The starting design was a 90-residue minibinder that set two helices against a bacterial OB-fold domain-containing protein. Every structure and binding outcome described here was computed, and none was measured.

Target (possibly one domain of the full protein): MSLHRTLIVSLAACALLAGSAHAQYVGPTTGPAAPGNVAAILKNPVDDQAVVLRGNLLRKVGNEKYTFSDGTAEIRVDIDDKVFMNRKIDARTRVEIRGEVEKDFMESPEIDVDVLTVVP

Starting binder: MMAALKRQRAVLAAQYLALSDLLNNAGLDEEDARVARREMREKMRAIRALEEQSMEVKELRKTAYEEYGPPGEDPNLSPEMRAFLRDLFQ

Co-folded model of the target and the binder:
């Protein structure tokens, strides 16, 4: 109980430093609810946009990082070991990934994968 | 909470790009160019710090989801905790 209160207070203090209350930008969605493919994500990446994609993990390119393609383009994905669960997956294994787009300033977009499912 | 971080990052990113445009197009002398480059480095550092804070918020969301479930679904939490969790997921 006290750990949660300490963590919450600390994070809330950081969030209040800037002081800018809000500028509510009310417009239509920036596009359809979820982009349908990797090429669409790359063309108009929206940070934190939820995605669901089916395709293949083509290669491992670093610690917890892989290249994924659904046939339209390739994108880097981040898959924690807890999500990967040490499964045997190769480039021919069809998978579904669920996660969010991560778009940092002046960097290529990636997907943070929350759920990885092998497609039968 | 995430919306505030994203808004702050957007302001810094716009300032960074404006300084870059000045360096490329305004014919700054060496001293002004040096100042502009220093300010760009400081803004990029601040942008990266905000991006790091966003990752920390995402981690906190995972912890909160595991502990309390989807936001707004635990009526036993105090009004303050429910308000905080609501803000955490925005």
């Amino acid at each position: 109980m006290s750990l949660h209160r300490t963590l919450i207070v600390s994070l809330a203090a950081c969030a209040l430093l800037a002081g800018s209350a809000h500028a509510q930008y009310v417009g239509p969605t920036t596009g359809p609810a979820a982009p349908g493919n990797v090429a669409a994500i790359l063309k108009n990446p929206v940070d934190d946009q939820a995605v669901v994609l089916r395709g293949n993990l083509l290669r491992k390119v670093g610690n917890e990082k892989y290249t994924f393609s659904d046939g339209t383009a390739e994108i880097r994905v981040d898959i924690d070991d807890k999500v990967f669960m040490n499964r045997k997956i190769d480039a021919r294994t069809r998978v579904e990934i669920r996660g969010e787009v991560e778009k940092d300033f002046m960097e290529s977009p990636e997907i943070d994968v929350d759920v990885l499912t092998v497609v039968p | 909470m995430m919306a505030a971080l994203k808004r702050q990052r957007a302001v810094l990113a716009a300032q960074y790009l404006a300084l870059s445009d000045l360096l490329n197009n305004a014919g700054l002398d060496e001293e002004d160019a040096r100042v502009a480059r220093r300010e760009m480095r400081e803004k990029m550092r601040a942008i990266r710090a905000l991006e790091e804070q966003s990752m920390e918020v995402k981690e906190l969301r995972k912890t909160a989801y595991e502990e309390y479930g989807p936001p707004g679904e635990d009526p036993n939490l105090s009004p303050e905790m429910r308000a905080f969790l609501r803000d955490l997921f925005q």

The binder's A13, Y16 and L17 on helix 1 and M44 and I47 on helix 2 gathered around F105, a loop residue of the target. Y16 also touched the target's M106. Around this hydrophobic cluster, charged binder side chains met the target's acidic D47, D48, D104 and E107. Each round below made one mutation in the baseline, meaning the best binder up to that point.

## Round 1: R9K

R9, on helix 1, formed a salt bridge with the target's D47 and a hydrogen bond to its K103 backbone. The R9K form was predicted to perform better than the start and became the baseline. The binder sat differently, with K9 only grazing target residues K103, D104 and F105. The lost contacts do not explain a gain, though releasing them may have allowed a better overall fit.

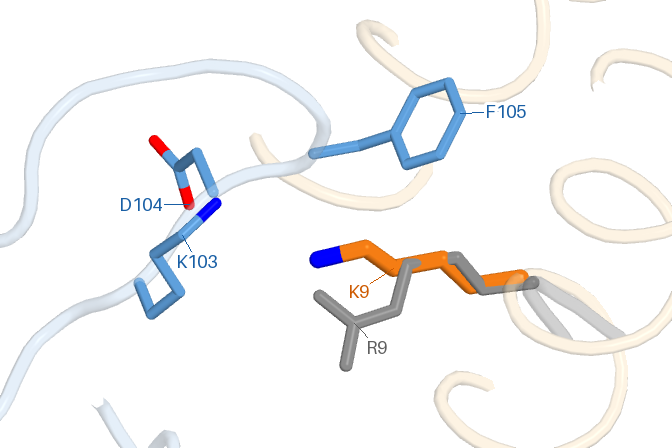
R9K near target K103, D104 and F105, with the old side chain in gray, the new one in orange and target residues in blue. Here and below, any dashes link polar atoms that lie close in one sampled model; the text goes by what most predictions agree on, which may be fewer bonds.

## Round 2: L17P

L17, on helix 1, lay against the target's F105. Incorporating L17P was predicted to reduce affinity sharply, and the binder could no longer be placed reliably. Proline lacks the backbone NH that a helix needs, so it probably distorted helix 1 as well as removing a hydrophobic contact.

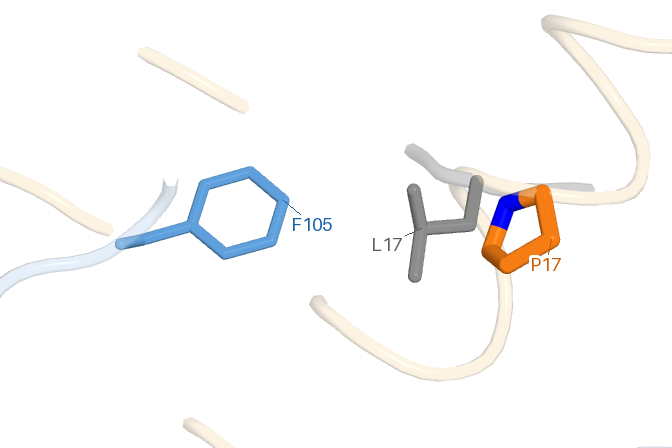
L17P beside target F105.

## Round 3: I47Y

I47 touched the target's F105 from helix 2. The I47Y variant showed greatly reduced predicted binding, with no dependable bound arrangement. Tyrosine is larger and more polar than isoleucine and may have crowded the space that the target's ring occupied.

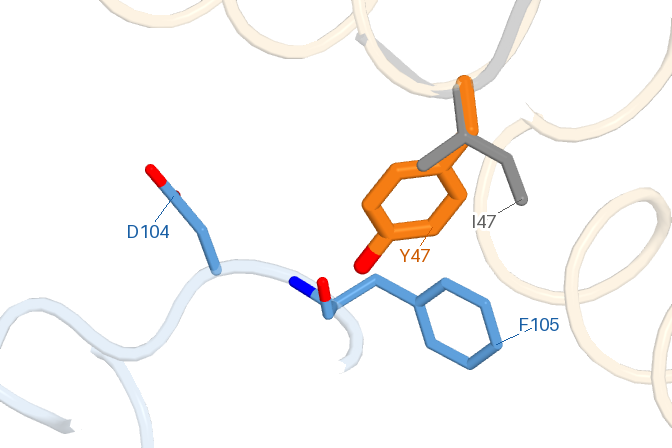
I47Y with target D104 and F105.

## Round 4: A10L

A10, on helix 1, had no consistent contact with the target. The A10L variant was expected to bind far worse, and its position on the target was uncertain. No lost contact accounts for this, although the larger side chain might have disturbed the binder's own packing.

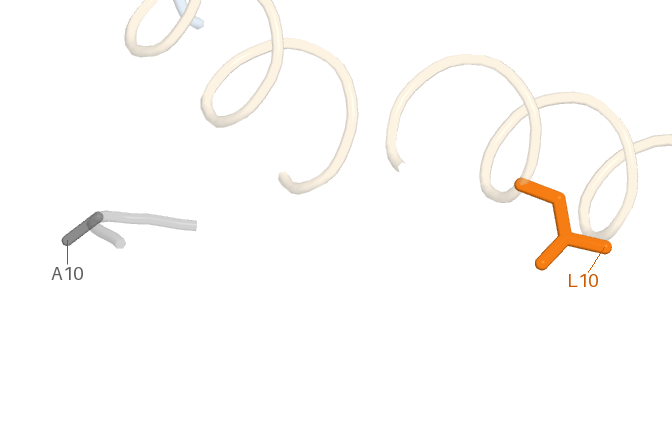
The A10L site on the binder.

## Round 5: E51D

E51, on helix 2, hydrogen-bonded to the backbone of target F105 and rested against target D104 despite their shared negative charge. The E51D variant was predicted to bind much less strongly, and no convincing complex emerged. Aspartate keeps the charge but is one carbon shorter, which suggests that reaching the backbone mattered.

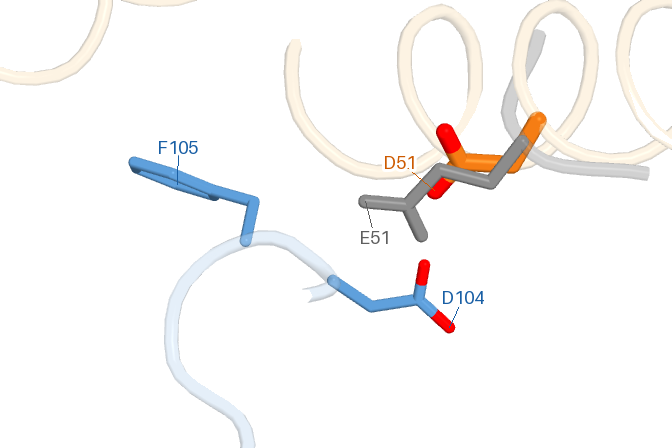
E51D next to target D104 and F105.

## Round 6: Q15W

Q15 sat on helix 1 without a regular partner on the target. With Q15W introduced, the computed affinity fell steeply, and the binder had no well-defined placement. The contacts offer no explanation, but a position can evidently matter without steadily touching the target.

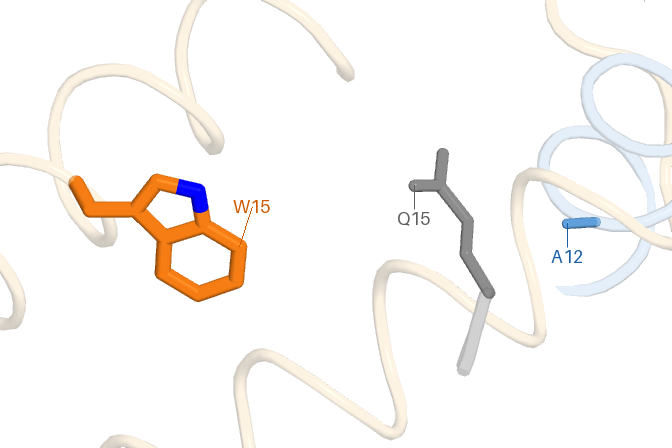
Q15W with target A12.

## Round 7: M55R

M55, on helix 2, made no lasting contact with the target. The M55R form performed better than the baseline in the predictions and was carried forward with R9K. The binder took up a different orientation, in which R55 formed salt bridges with the target's E102 and D104. A long, positive side chain suits that acidic pair, and it may also have eased the repulsion between binder E51 and target D104.

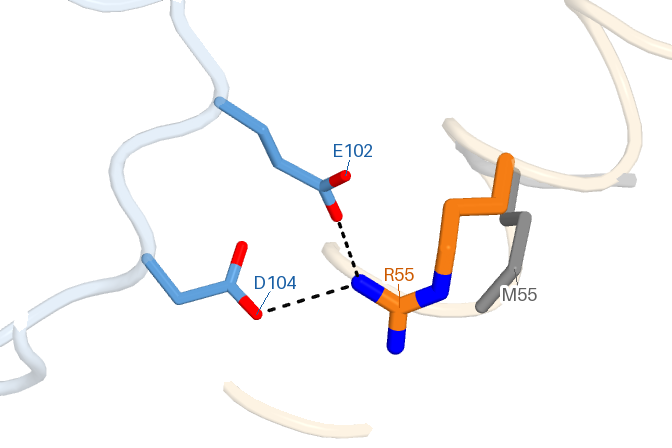
M55R with target E102 and D104.

## Round 8: R48Y

R48, on helix 2, lay along the target's E107, formed a salt bridge with it and hydrogen-bonded to the backbone of target F105. Incorporating R48Y reduced the predicted affinity. Y48 found no stable partner, and the binder shifted so that its K6 leaned on target D48. That contact apparently could not make up for arginine's charge pairing and hydrogen bond.

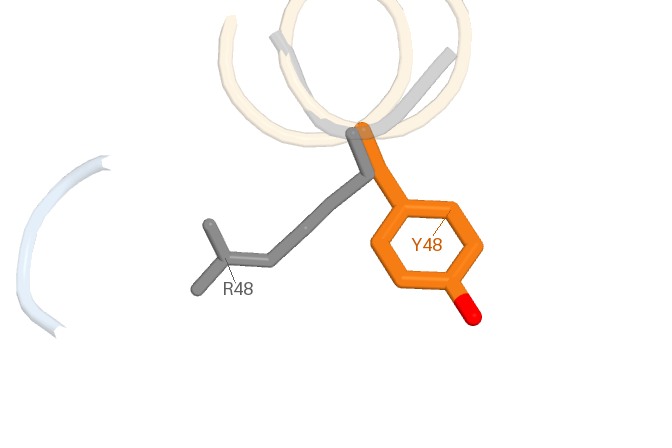
The R48Y site on the binder.

## Round 9: M44I

M44, on helix 2, was part of the cluster around the target's F105. The M44I variant showed essentially unchanged predicted binding, so the baseline kept methionine. The binder moved somewhat, but I44 still touched F105, suggesting that another hydrophobic shape could do the same job.

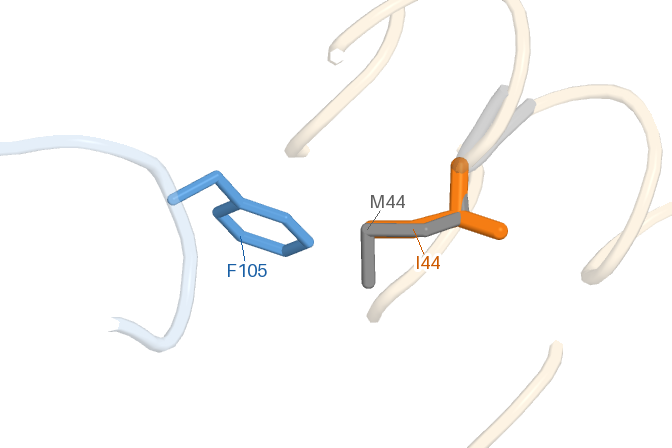
M44I beside target F105.

## Round 10: E66N

In the baseline, E66 on helix 2 formed a salt bridge with the target's K82. The E66N variant was expected to bind about equally and was not kept. N66 lost that pairing, while a shift brought binder K62 into a salt bridge with target D114. One bridge may have offset the other, or the original may have contributed little.

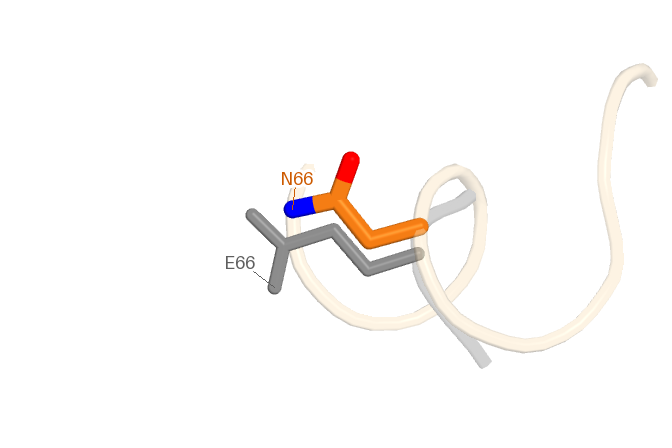
The E66N site on the binder.

## Round 11: Y68F

Y68, late in helix 2, had no persistent target contact. The Y68F variant was predicted to bind about as strongly, leaving the baseline as it was. Despite some movement of the binder, F68 did not engage the target either, so the hydroxyl seemed dispensable.

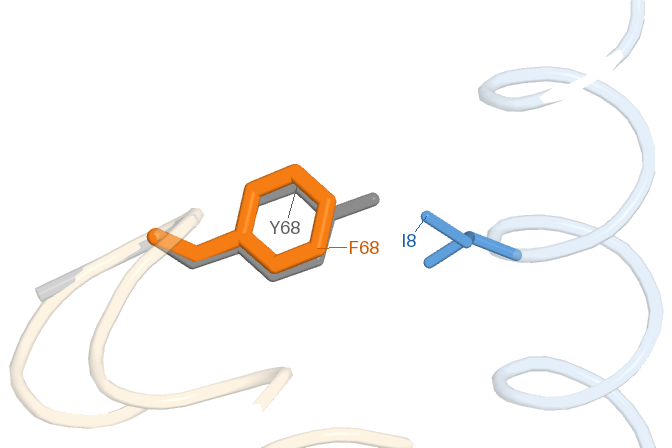
Y68F with target I8.

## Round 12: E51F

The binder's E51 still sat against target D104 and bonded to the backbone of target F105. With E51F introduced, the modelled affinity dropped a long way, and no trustworthy binding geometry remained. Phenylalanine removes the charge repulsion, but its bulky ring cannot supply glutamate's hydrogen bond, which was probably worth more.

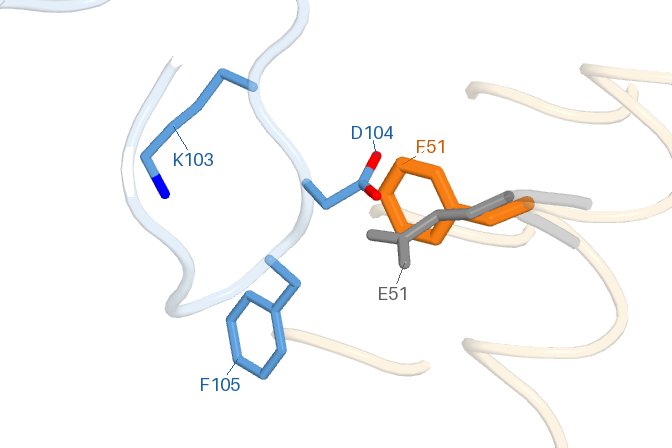
E51F near target K103, D104 and F105.

## Round 13: G69D

G69 lay in the loop after helix 2, with no sustained target contact. The G69D form was computed to perform on a par with the baseline and was not adopted. The binder shifted, but D69 gained no partner, so the added charge probably had little bearing on the interface.

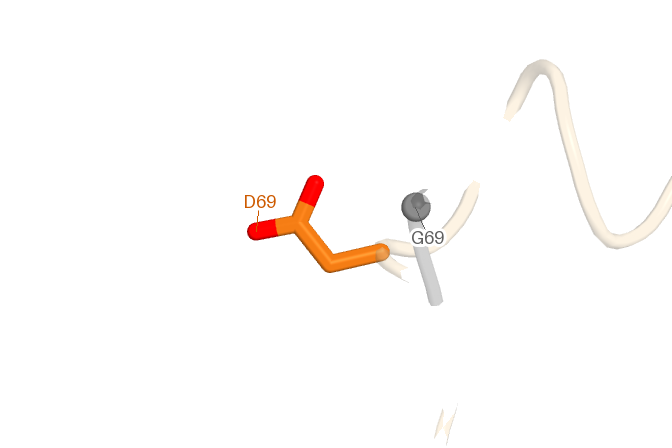
The G69D site on the binder.

## Round 14: M44D

The binder's M44 offered a nonpolar surface to the target's F105. Incorporating M44D was predicted to reduce affinity. D44 did not hold that contact, and as the binder moved, its R48 stopped lying along target E107 while its K6 settled against target D48. Since isoleucine had been tolerated, the likely problem was placing a short, charged side chain beside an aromatic ring.

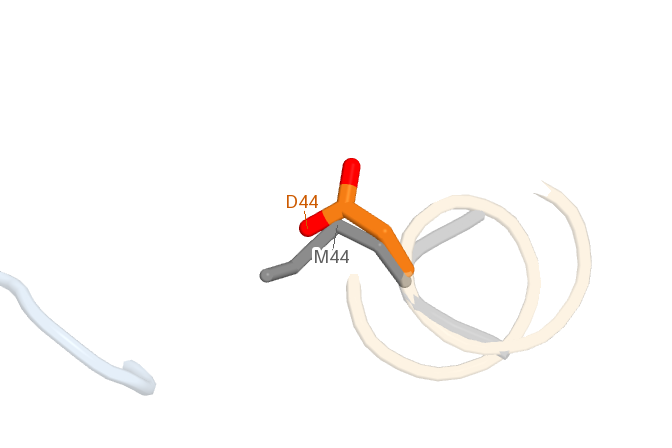
The M44D site on the binder.

## Round 15: M2Y

M2, at the start of helix 1, had no regular contact with the target. The M2Y variant showed improved predicted binding and joined R9K and M55R in the baseline. Y2 rested on the target's D48 and hydrogen-bonded to it, as might be expected of a broad ring tipped with a hydroxyl. The accompanying shift also paired binder K58 with target D112, so the benefit may have come from both places.

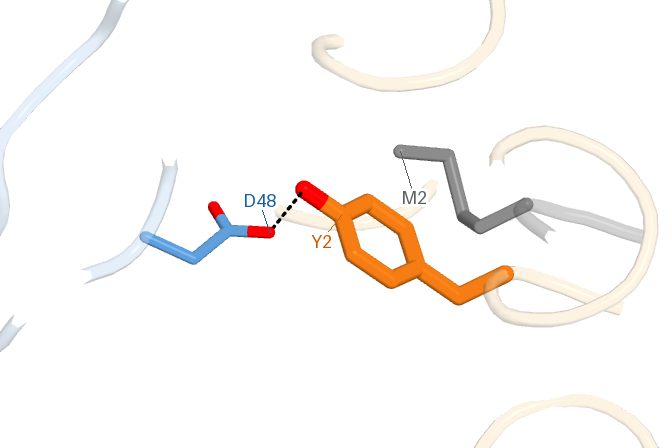
M2Y beside target D48.

## Round 16: R48M

The binder's R48 still held the target's E107 and the backbone of its F105. The R48M variant bound worse, according to the prediction. The binder shifted, and M48 kept neither partner. Methionine is long and flexible but uncharged, so arginine's positive, hydrogen-bonding tip appeared to be the important part.

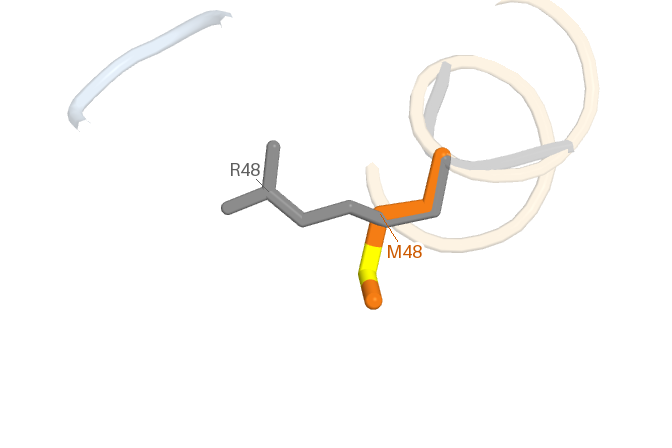
The R48M site on the binder.

## Round 17: R48P

This mutation replaced the same arginine, with its links to target E107 and F105, by proline. The R48P variant was expected to bind less strongly. P48 had no firm target contact, although the repositioned binder gained salt bridges from K6 to target D47 and from K58 to target E100. As with tyrosine and methionine, losing arginine's interactions was the likely cost, perhaps with helix strain added.

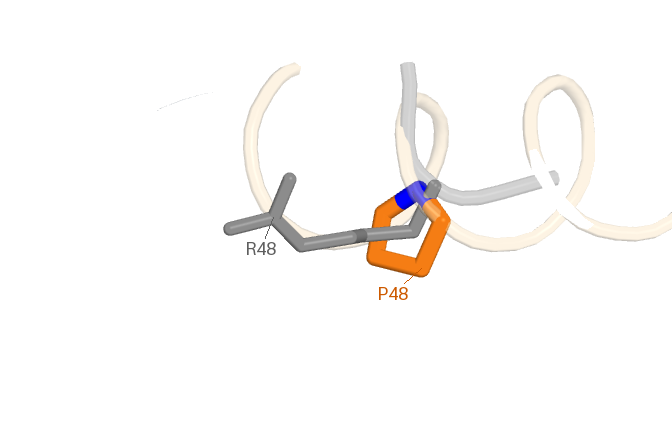
The R48P site on the binder.

## Round 18: E51H

In the baseline, E51 remained close to target D104 and bonded to the backbone of target F105. With E51H introduced, the predicted affinity fell sharply. H51 hydrogen-bonded to target E102 and touched both E102 and D104, but the backbone bond was gone. In the shifted complex, D104 also traded its salt bridge with binder R55 for one with binder R48. Taken with the aspartate and phenylalanine results, this suggests that glutamate's reach to the backbone helped keep the target loop in register.

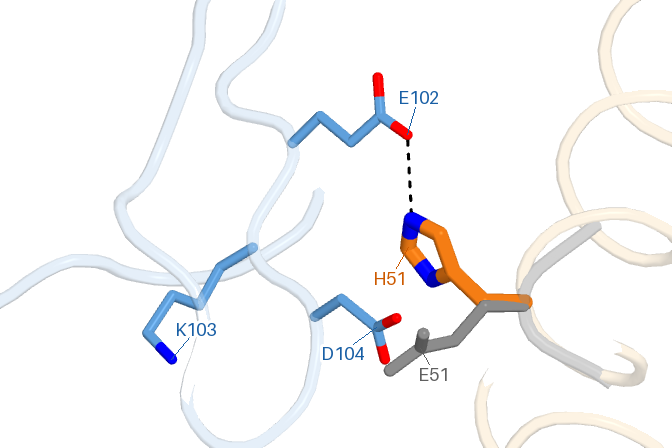
E51H with target E102, K103 and D104.

## Round 19: V35E

V35, on helix 2, did not consistently touch the target. The V35E form was predicted to perform about as well as the baseline and was not retained. After a shift, E35 lay against the target's T6, a contact outside the main site that seemed to add little.

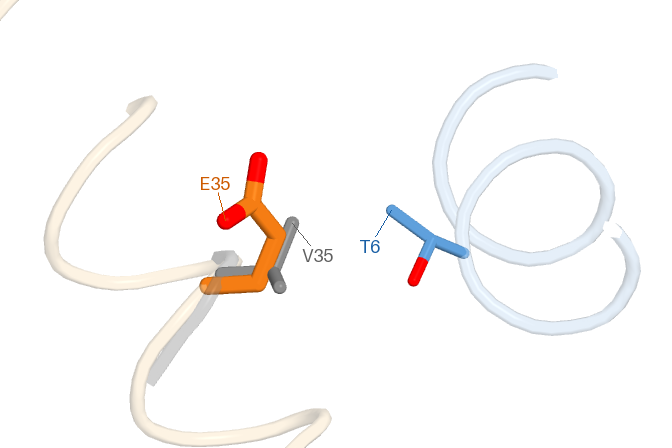
V35E beside target T6.

## What the predictions favored

The best design overall carried M2Y, R9K and M55R. It was predicted to bind far better than the start, with a confidently modelled interface.

Final binder: MYAALKRQKAVLAAQYLALSDLLNNAGLDEEDARVARREMREKMRAIRALEEQSREVKELRKTAYEEYGPPGEDPNLSPEMRAFLRDLFQ

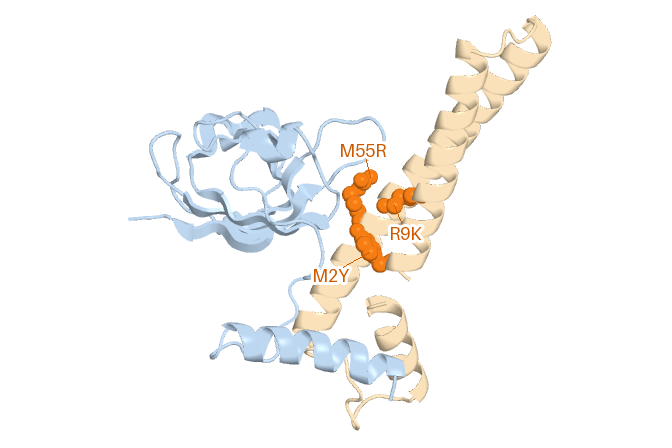
The final complex, with the target in pale blue, the binder in pale orange and the side chains changed by M2Y, R9K and M55R as orange spheres.

The predictions favored a hydrophobic cradle for the target's F105, built from binder A13, Y16, L17, M44 and I47, with isoleucine also acceptable at 44. Beside it, they favored arginine at 48 and glutamate at 51, both bonded to the F105 backbone, with R48 also paired to target E107. Every replacement tried at those two positions lowered predicted binding, even those that removed the like-charge pairing of E51 with target D104.

Around that core, the acidic target surface suited positive side chains and hydrogen-bond donors. Binder Y2 and K6 met target D48, R55 met target E102 and D104, K58 met target D112, and K62 met target D114, although those three lysines were never varied. Lysine was also preferred to arginine at binder position 9, for reasons the contacts left unclear.

The changes to avoid, on these predictions, were proline in the interface helices, aspartate at 44, tyrosine at 47, and the bulkier leucine at 10 or tryptophan at 15. The mutations tried at binder positions 35, 66, 68 and 69 made little computed difference.